Biochemist: What is the starting design, and how does it sit on this TFIIB-type zinc finger domain-containing protein from an uncultured Nostoc species?

Target: MNLEAVENEGNRPGKPSTFACPDCGGTLWELEEGNLLRFRCRTGHAYSAESLLATQSDAIEDALWIASRVLEEKASLSHCLASRMEARNLSLAAQRLKEEAHSALERSAIIREVLLKNYANTGVD

Starting minibinder: SLEERIRRIAREEMEENGLSEKEIEEKIEVAIDVYEVLVSKGFSDRQIMDIIQELIKIFIRQAKQ

Folding the sequences together gives this model.
Amino acid sequence: MNLEAVENEGNRPGKPSTFACPDCGGTLWELEEGNLLRFRCRTGHAYSAESLLATQSDAIEDALWIASRVLEEKASLSHCLASRMEARNLSLAAQRLKEEAHSALERSAIIREVLLKNYANTGVD
Amino acid sequence: SLEERIRRIAREEMEENGLSEKEIEEKIEVAIDVYEVLVSKGFSDRQIMDIIQELIKIFIRQAKQ
């Protein structure tokens, strides 16, 4: 069930929009139903204008959380490697790794501030 | 490249909105870190550009507070 053509929506589904599907990244096709604007991608994800905006916002928030966590993981790894270099008397390499860890944490903190100030209120508050 | 485009767009937008050179350099490096992570996680170029552009808008908005 992997390559069945997305059934074209039989009748033409409208025109391609400028938006990417927040779920899959594919092109969203624009459909009009009277006054209602709808969007659909080839893999079947469908949105109203309102649900597209909410889903885009959620996707941006999720991506920024991912980036923040990966940067923290890189900092932790860099710190671990610095300790190994110190134990081997490779002081210059250890210092560079400590600086990399610090820089990653600083940039993660900037991302976390964005998240807390701009997306925390979209939860239940 | 997409990275080069991100750097150019971010600099242009932040310069146009009066951010200092120090802040611009800092925020560009954050944007590039986000870009690199999202590439590694399989995000499409379009998804990444949408996310980065929103991030830049947020940086500009915060600088004006």

Structural biologist: The structures and changes in binding are all predictions, not measurements. The binder's second helix lays Val30, Val34 and Val37 on a largely nonpolar helical surface that includes target Ile66, Ala67, Ile110 and Ile111, while its Asp33 forms a salt bridge with target Arg107. Its third helix runs from the target loop around Ala20, past target Ile60, to target Val114.

Biochemist: What do the binder substitutions Glu26Val/Ile51Leu/Phe59Leu do?

Structural biologist: They are predicted to boost binding, and are carried forward as the best design so far. Val26 keeps glutamate's contact with target Ile110 and adds Glu106 and Arg107. Leu51 stays on target Ile60, trading Ala63 for Gln56 and Ala59, while Leu59 only grazes target Ile110 and Val114, where phenylalanine rested. Binder Lys41 also gains a salt bridge to target Asp62. The helices may seat better, but no single substitution can take the credit.

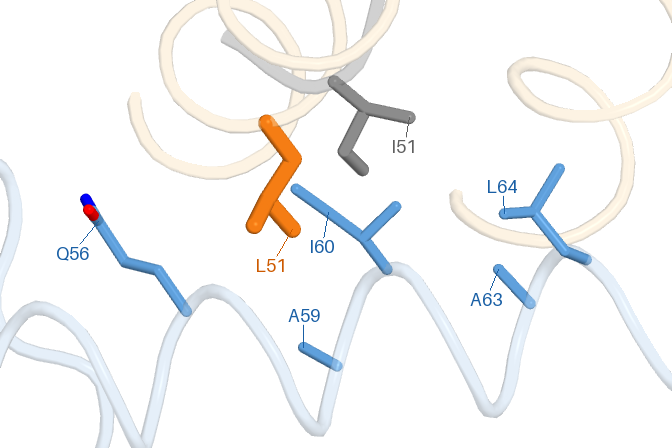
Ile51Leu near target Gln56, Ala59 and Ile60, with the old side chain gray, the new one orange and target residues blue. Here and below, any dashes link polar atoms that lie close in one sampled model; some don't hold up in repeat predictions, and the text doesn't count them.

Biochemist: How about adding Ser44His/Arg46Tyr?

Structural biologist: Predicted binding is essentially unchanged, so neither is kept. Ser44 brushed target Gly25 and Arg46 hydrogen-bonded to target Thr27, whereas neither new ring finds a steady partner. Those contacts appear to contribute little.

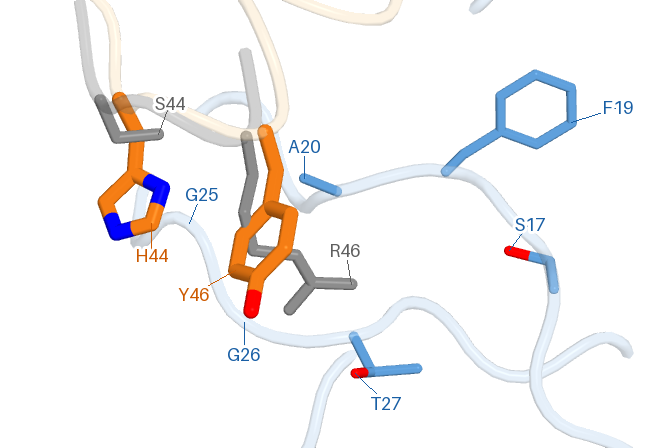
Ser44His/Arg46Tyr beside target Ala20, Gly25 and Thr27.

Biochemist: And Asp33Glu/Phe43Arg?

Structural biologist: This candidate is predicted to diminish binding. Glu33 retains target Leu71 and Arg107 and adds a salt bridge to Lys74. Arg43 exchanges phenylalanine's contact with target Ala59 for a hydrogen bond to the backbone of target Pro22. The new polar contacts may not repay the cost of shedding water and losing nonpolar packing.

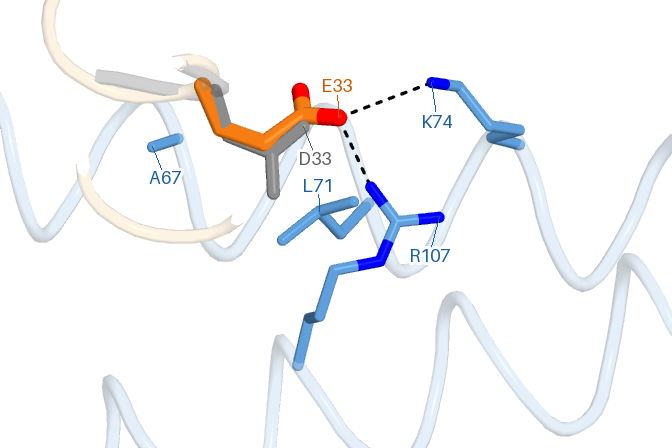
Asp33Glu with target Leu71, Lys74 and Arg107.

Biochemist: What happens with Val37Leu/Ser44Trp/Leu59Tyr?

Structural biologist: Binding is predicted to diminish sharply. Val37 nestled against target Ala63, Ile66 and Ala67, while the other two positions made only glancing contact. All three side chains grow, so crowding is possible, but the binder cannot be placed reliably enough to tell.

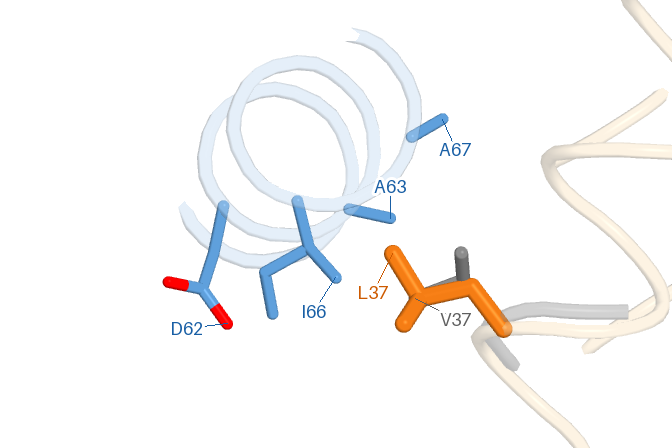
Val37Leu, laid onto the earlier design's pose, near target Ala63, Ile66 and Ala67.

Biochemist: What about Asp33Met/Gln62Leu?

Structural biologist: The pair is predicted to diminish binding greatly. Met33 lies against target Ala67, Val70 and Leu71 but cannot form aspartate's salt bridge to Arg107. Leu62 replaces hydrogen bonds to target Glu113 and the Ile110 backbone with packing against target Glu113, Val114 and Lys117. Nonpolar contact seems a poor exchange at one or both of these charged sites.

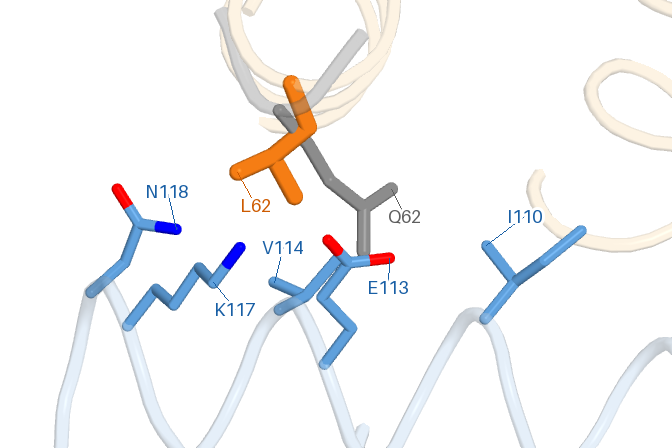
Gln62Leu beside target Ile110, Glu113, Val114 and Lys117.

Biochemist: How does Val37Ala/Leu38Asn fare?

Structural biologist: It is predicted to diminish binding. Ala37 lets go of target Ala63 and picks up Val70. Asn38 stays on target Ala63 and hydrogen-bonds to its backbone, but binder Lys41 loses its salt bridge. Smaller or more polar side chains probably cover this hydrophobic patch less well.

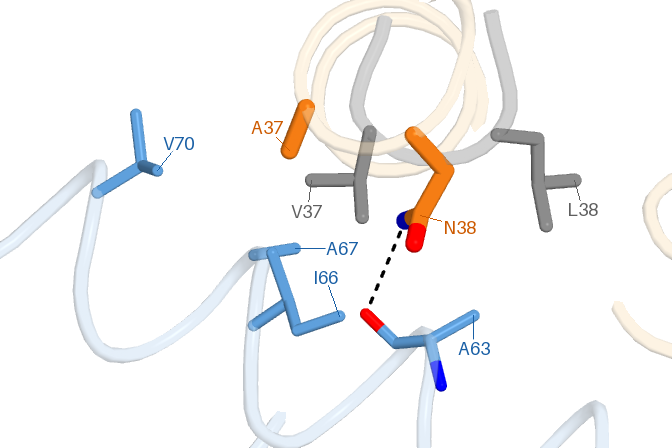
Val37Ala/Leu38Asn with target Ala63, Ile66, Ala67 and Val70.

Biochemist: And Val34Thr/Gln65Tyr?

Structural biologist: Predicted binding diminishes here too. Thr34 settles against target Ala63, which valine only skimmed, but brings a hydroxyl into nonpolar surroundings. Tyr65 gives up glutamine's hydrogen bond to target Lys117, and binder Gln62 loses its bond to the target backbone. Either substitution could be responsible.

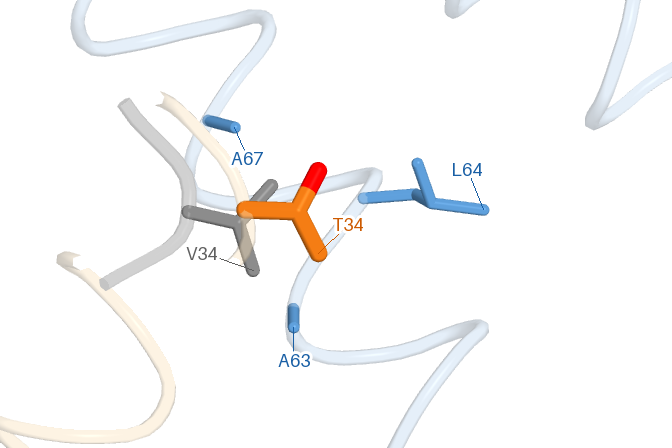
Val34Thr near target Ala63, Leu64 and Ala67.

Biochemist: What comes of Val37Leu/Phe43Met/Arg46Leu?

Structural biologist: Together they are predicted to diminish binding. Leu37 meets the same target residues as valine, but Met43 leaves target Ala59 and Leu46 cannot hydrogen-bond to target Thr27. Binder Leu38 also comes off target Ala63, so the cost may be a generally looser fit.

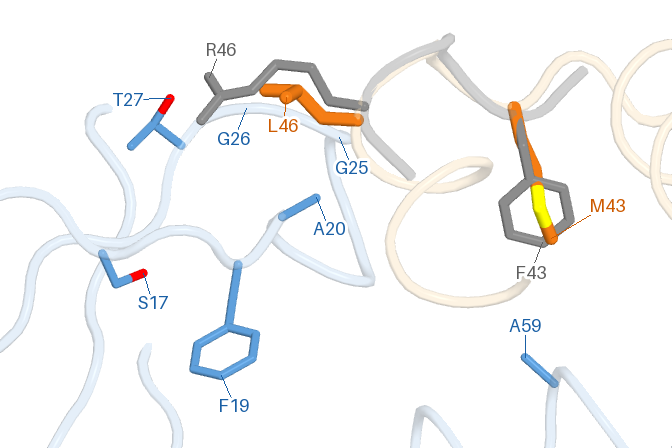
Phe43Met/Arg46Leu with target Ala20, Thr27 and Ala59.

Biochemist: What of Glu29Ile/Asp33Asn/Leu59Ala?

Structural biologist: This candidate is predicted to diminish binding severely. No dependable bound arrangement emerges, so its contacts are unknown. Binder Glu29 and Leu59 made only slight contact, which makes removing Asp33's charge opposite target Arg107 a plausible, unproven cause.

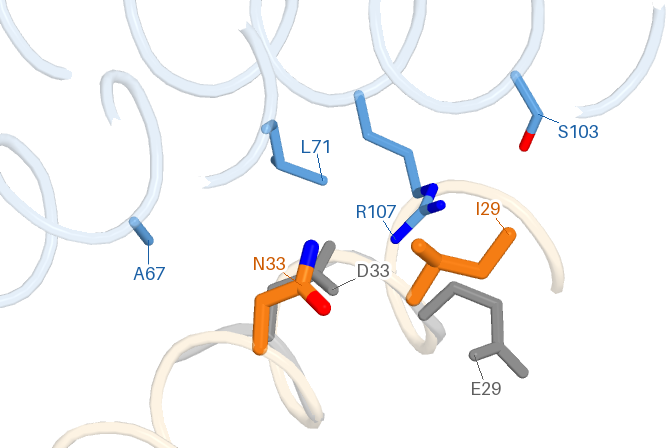
Glu29Ile/Asp33Asn, laid onto the earlier design's pose, near target Leu71 and Arg107.

Biochemist: And Leu51Lys/Gln62Met?

Structural biologist: Predicted binding stays about level, and the best design so far stands. Lys51 only skims target Gln56, Ala59 and Ile60, where leucine sat closely. Met62 swaps hydrogen bonds for packing against target Glu113 and Val114, and binder Ile58 gains target Tyr119. The gains and losses may cancel.

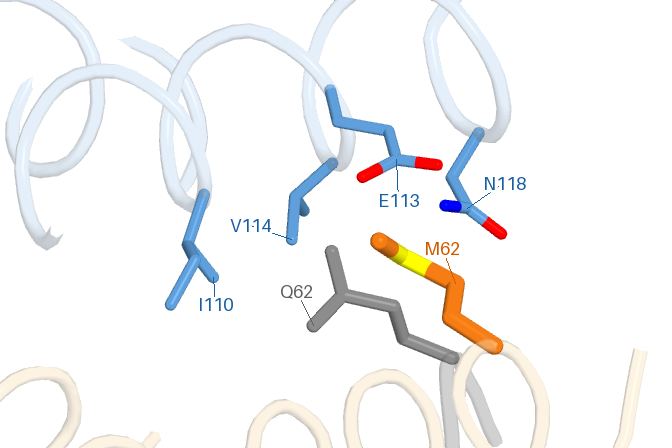
Gln62Met beside target Ile110, Glu113 and Val114.

Biochemist: What does Leu38Phe/Glu54Ile do?

Structural biologist: It is predicted to boost binding, and both substitutions join the best design so far. Phe38 keeps leucine's contact with target Ala63 and extends to Ile60. Glu54 hardly reached target Ile60, whereas Ile54 rests against it and target Gln56. Enclosing that target isoleucine with nonpolar side chains from two helices probably buries more hydrophobic surface, though their shares cannot be separated.

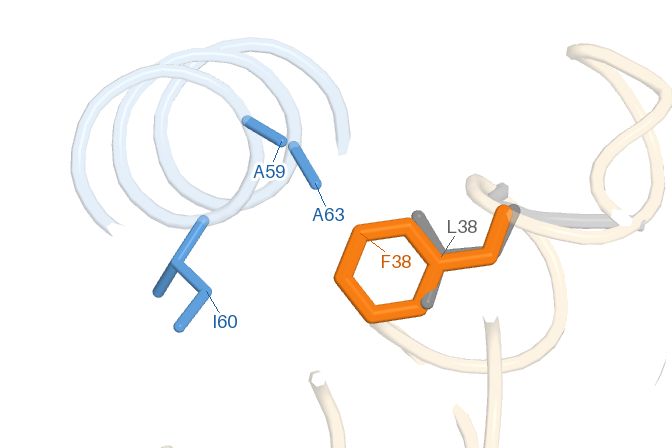
Leu38Phe with target Ala59, Ile60 and Ala63.

Biochemist: On that background, how does Lys41Ala/Leu51Trp/Gln62Leu fare?

Structural biologist: Binding is predicted to diminish greatly. Ala41 loses the salt bridge to target Asp62, Trp51 keeps target Ile60 but not Gln56 or Ala59, and Leu62 again trades hydrogen bonds for packing. Binder Arg46 and Gln47 also lose hydrogen bonds to the target loop, perhaps because the bulky tryptophan disturbs their helix's seating.

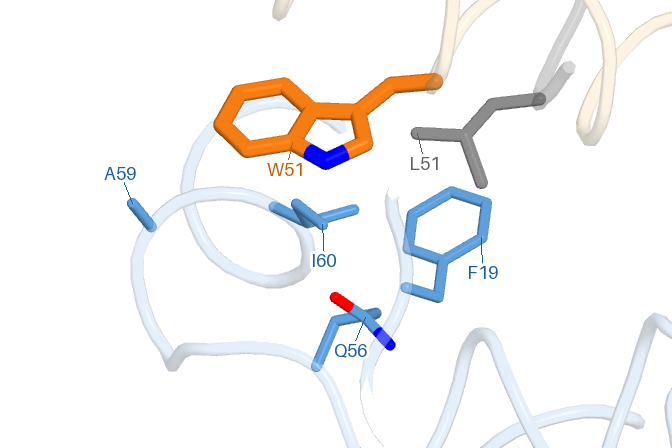
Leu51Trp near target Phe19, Gln56, Ala59 and Ile60.

Biochemist: What about Val34Ser/Leu59Met?

Structural biologist: These are predicted to diminish binding sharply. Ser34, like valine, makes only light contact, and Met59 settles onto target Ile110. However, the whole binder shifts, parting its Phe38 from target Ile60 and its Lys41 from target Asp62. Residues that scarcely meet the target may still help position the helices.

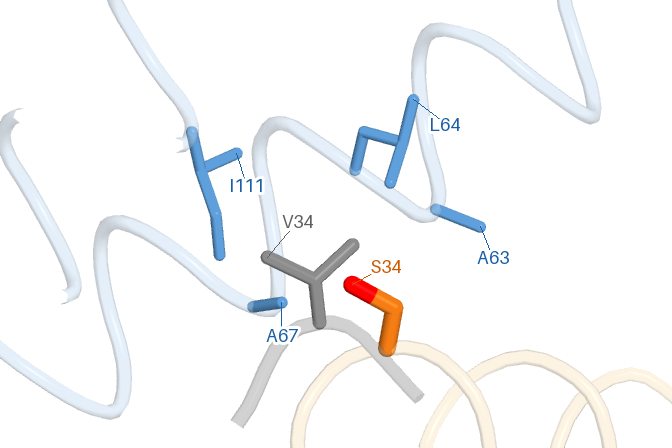
Val34Ser with target Leu64, Ala67 and Ile111.

Biochemist: And Asp33Ala/Val34Gln/Phe43Tyr?

Structural biologist: Predicted binding diminishes steeply, and the binder's placement is too uncertain to assign contacts. Ala33 cannot pair with target Arg107, and Gln34 is longer and more polar than the valine that faced target Leu64 and Ala67. Either could hurt, as could Tyr43, although its predecessor only brushed target Pro22.

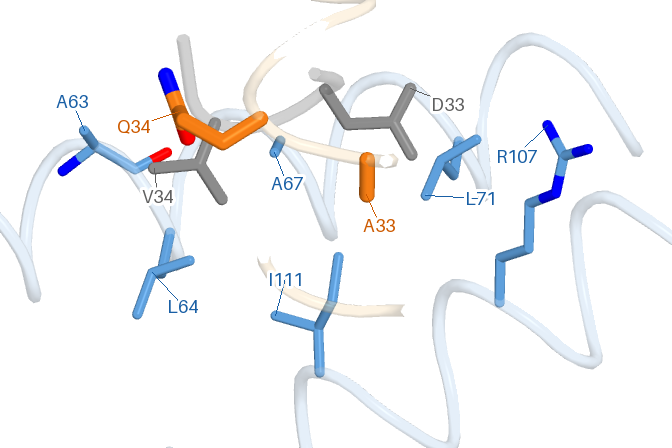
Asp33Ala/Val34Gln with target Leu64, Ala67, Leu71 and Arg107.

Biochemist: What follows from Lys41Ala/Leu51Ile/Ile54Glu?

Structural biologist: The combination is predicted to diminish binding greatly. Ala41 drops the salt bridge to target Asp62. Binder positions 51 and 54, back to their starting residues, now contact only target Ile60, which binder Phe38 no longer reaches. This seems to undo earlier gains in both packing and charge pairing.

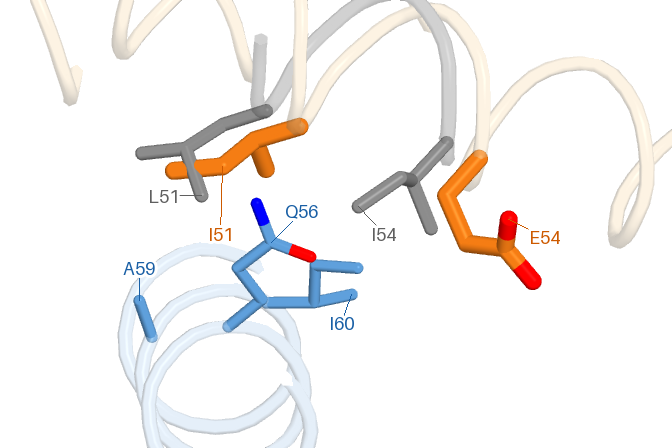
Leu51Ile/Ile54Glu near target Gln56, Ala59 and Ile60.

Biochemist: How about Val26Trp/Glu29Gly?

Structural biologist: Binding is predicted to diminish severely, with no trustworthy model of the new contacts. Val26 fitted against target Glu106 and Ile110, and Glu29 grazed target Arg107. Tryptophan may be too large there, and glycine may destabilize the binder's helix.

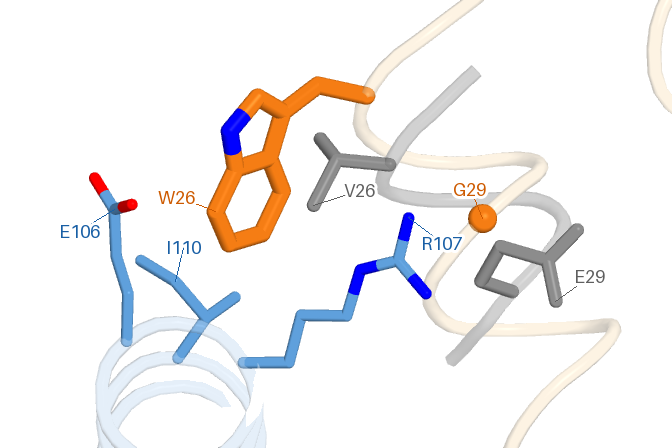
Val26Trp/Glu29Gly with target Glu106, Arg107 and Ile110.

Biochemist: And Lys27Ile/Asp33Tyr/Gln65Trp?

Structural biologist: This candidate is also predicted to diminish binding greatly, and where it sits is unresolved. Lys27 had little contact with target Ile110, but Asp33 and Gln65 were polar partners for target Arg107 and Lys117. Large aromatic rings may be poor replacements.

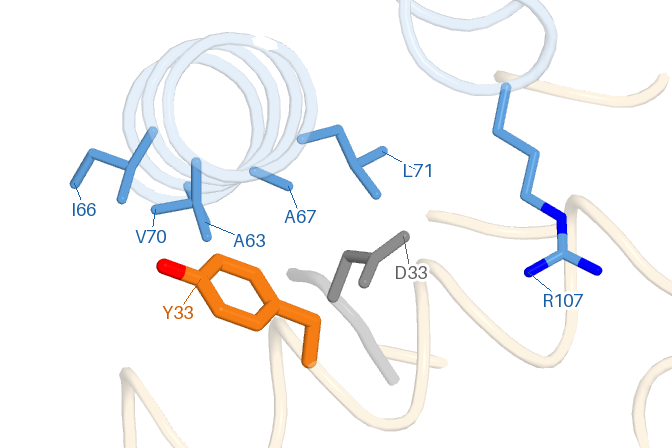
Asp33Tyr near target Ala67, Val70, Leu71 and Arg107.

Biochemist: What happens with Val26Arg/Asp33Trp/Arg46Trp?

Structural biologist: Predicted binding diminishes sharply, again without a reliable placement. The substitutions remove the salt bridge to target Arg107 and the arginine that bonded to target Thr18 and Thr27. Arg26 might also be repelled by target Arg107, though there are no contacts to confirm that.

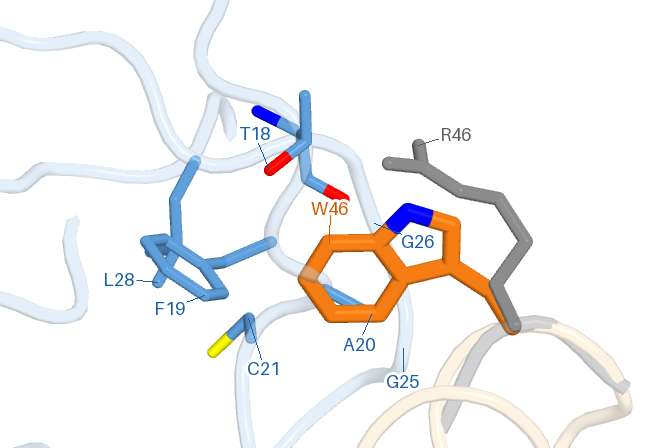
Arg46Trp, laid onto the earlier design's pose, beside target Thr18, Ala20 and Gly25.

Biochemist: What about Arg46Ser/Gln62Ala?

Structural biologist: Binding is predicted to hold roughly steady, and neither is adopted. Ser46 gives up hydrogen bonds to target Thr18 and Thr27, Ala62 gives up those to target Ile110 and Glu113, and binder Ile58 leaves target Val114. These contacts seem dispensable, perhaps because water readily replaces exposed hydrogen bonds.

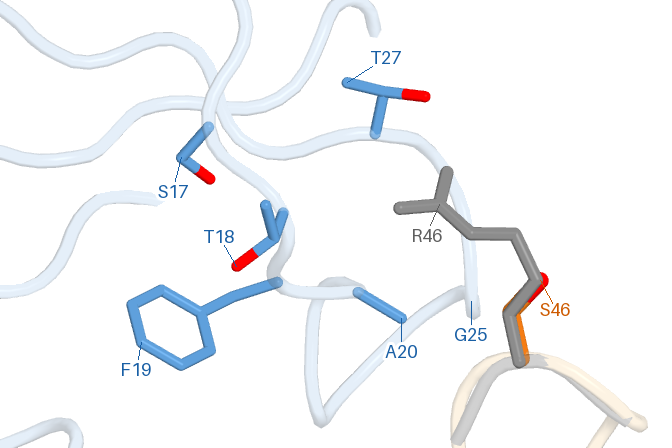
Arg46Ser with target Thr18, Ala20, Gly25 and Thr27.

Biochemist: Which design is best overall?

Structural biologist: The one carrying Glu26Val/Leu38Phe/Ile51Leu/Glu54Ile/Phe59Leu. Together these are predicted to boost binding greatly over the start, with a confidently modelled interface.

Its sequence: SLEERIRRIAREEMEENGLSEKEIEVKIEVAIDVYEVFVSKGFSDRQIMDLIQILIKILIRQAKQ

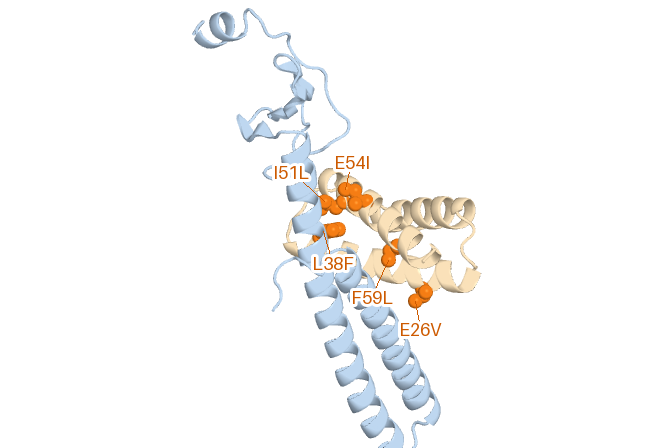
The final complex, with the target pale blue, the binder pale orange and side chains that differ from the start as orange spheres.

Biochemist: So what does this target want from a binder?

Structural biologist: The predictions favor nonpolar coverage of its helices: binder Phe38, Leu51 and Ile54 around target Ile60, binder Val37 on target Ala63, Ile66 and Ala67, and binder Val26 and Val30 against target Ile110. They also favor complementary charges, with binder Asp33 facing target Arg107 and binder Lys41 facing target Asp62. Hydrogen bonds from binder positions 46 and 62 look optional.

Because the substitutions come in groups, each preference is an inference. Still, the predictions argue against removing those paired charges, putting polar residues at binder positions 34 and 38, returning glutamate to 54, or placing tryptophan at 26 or 51.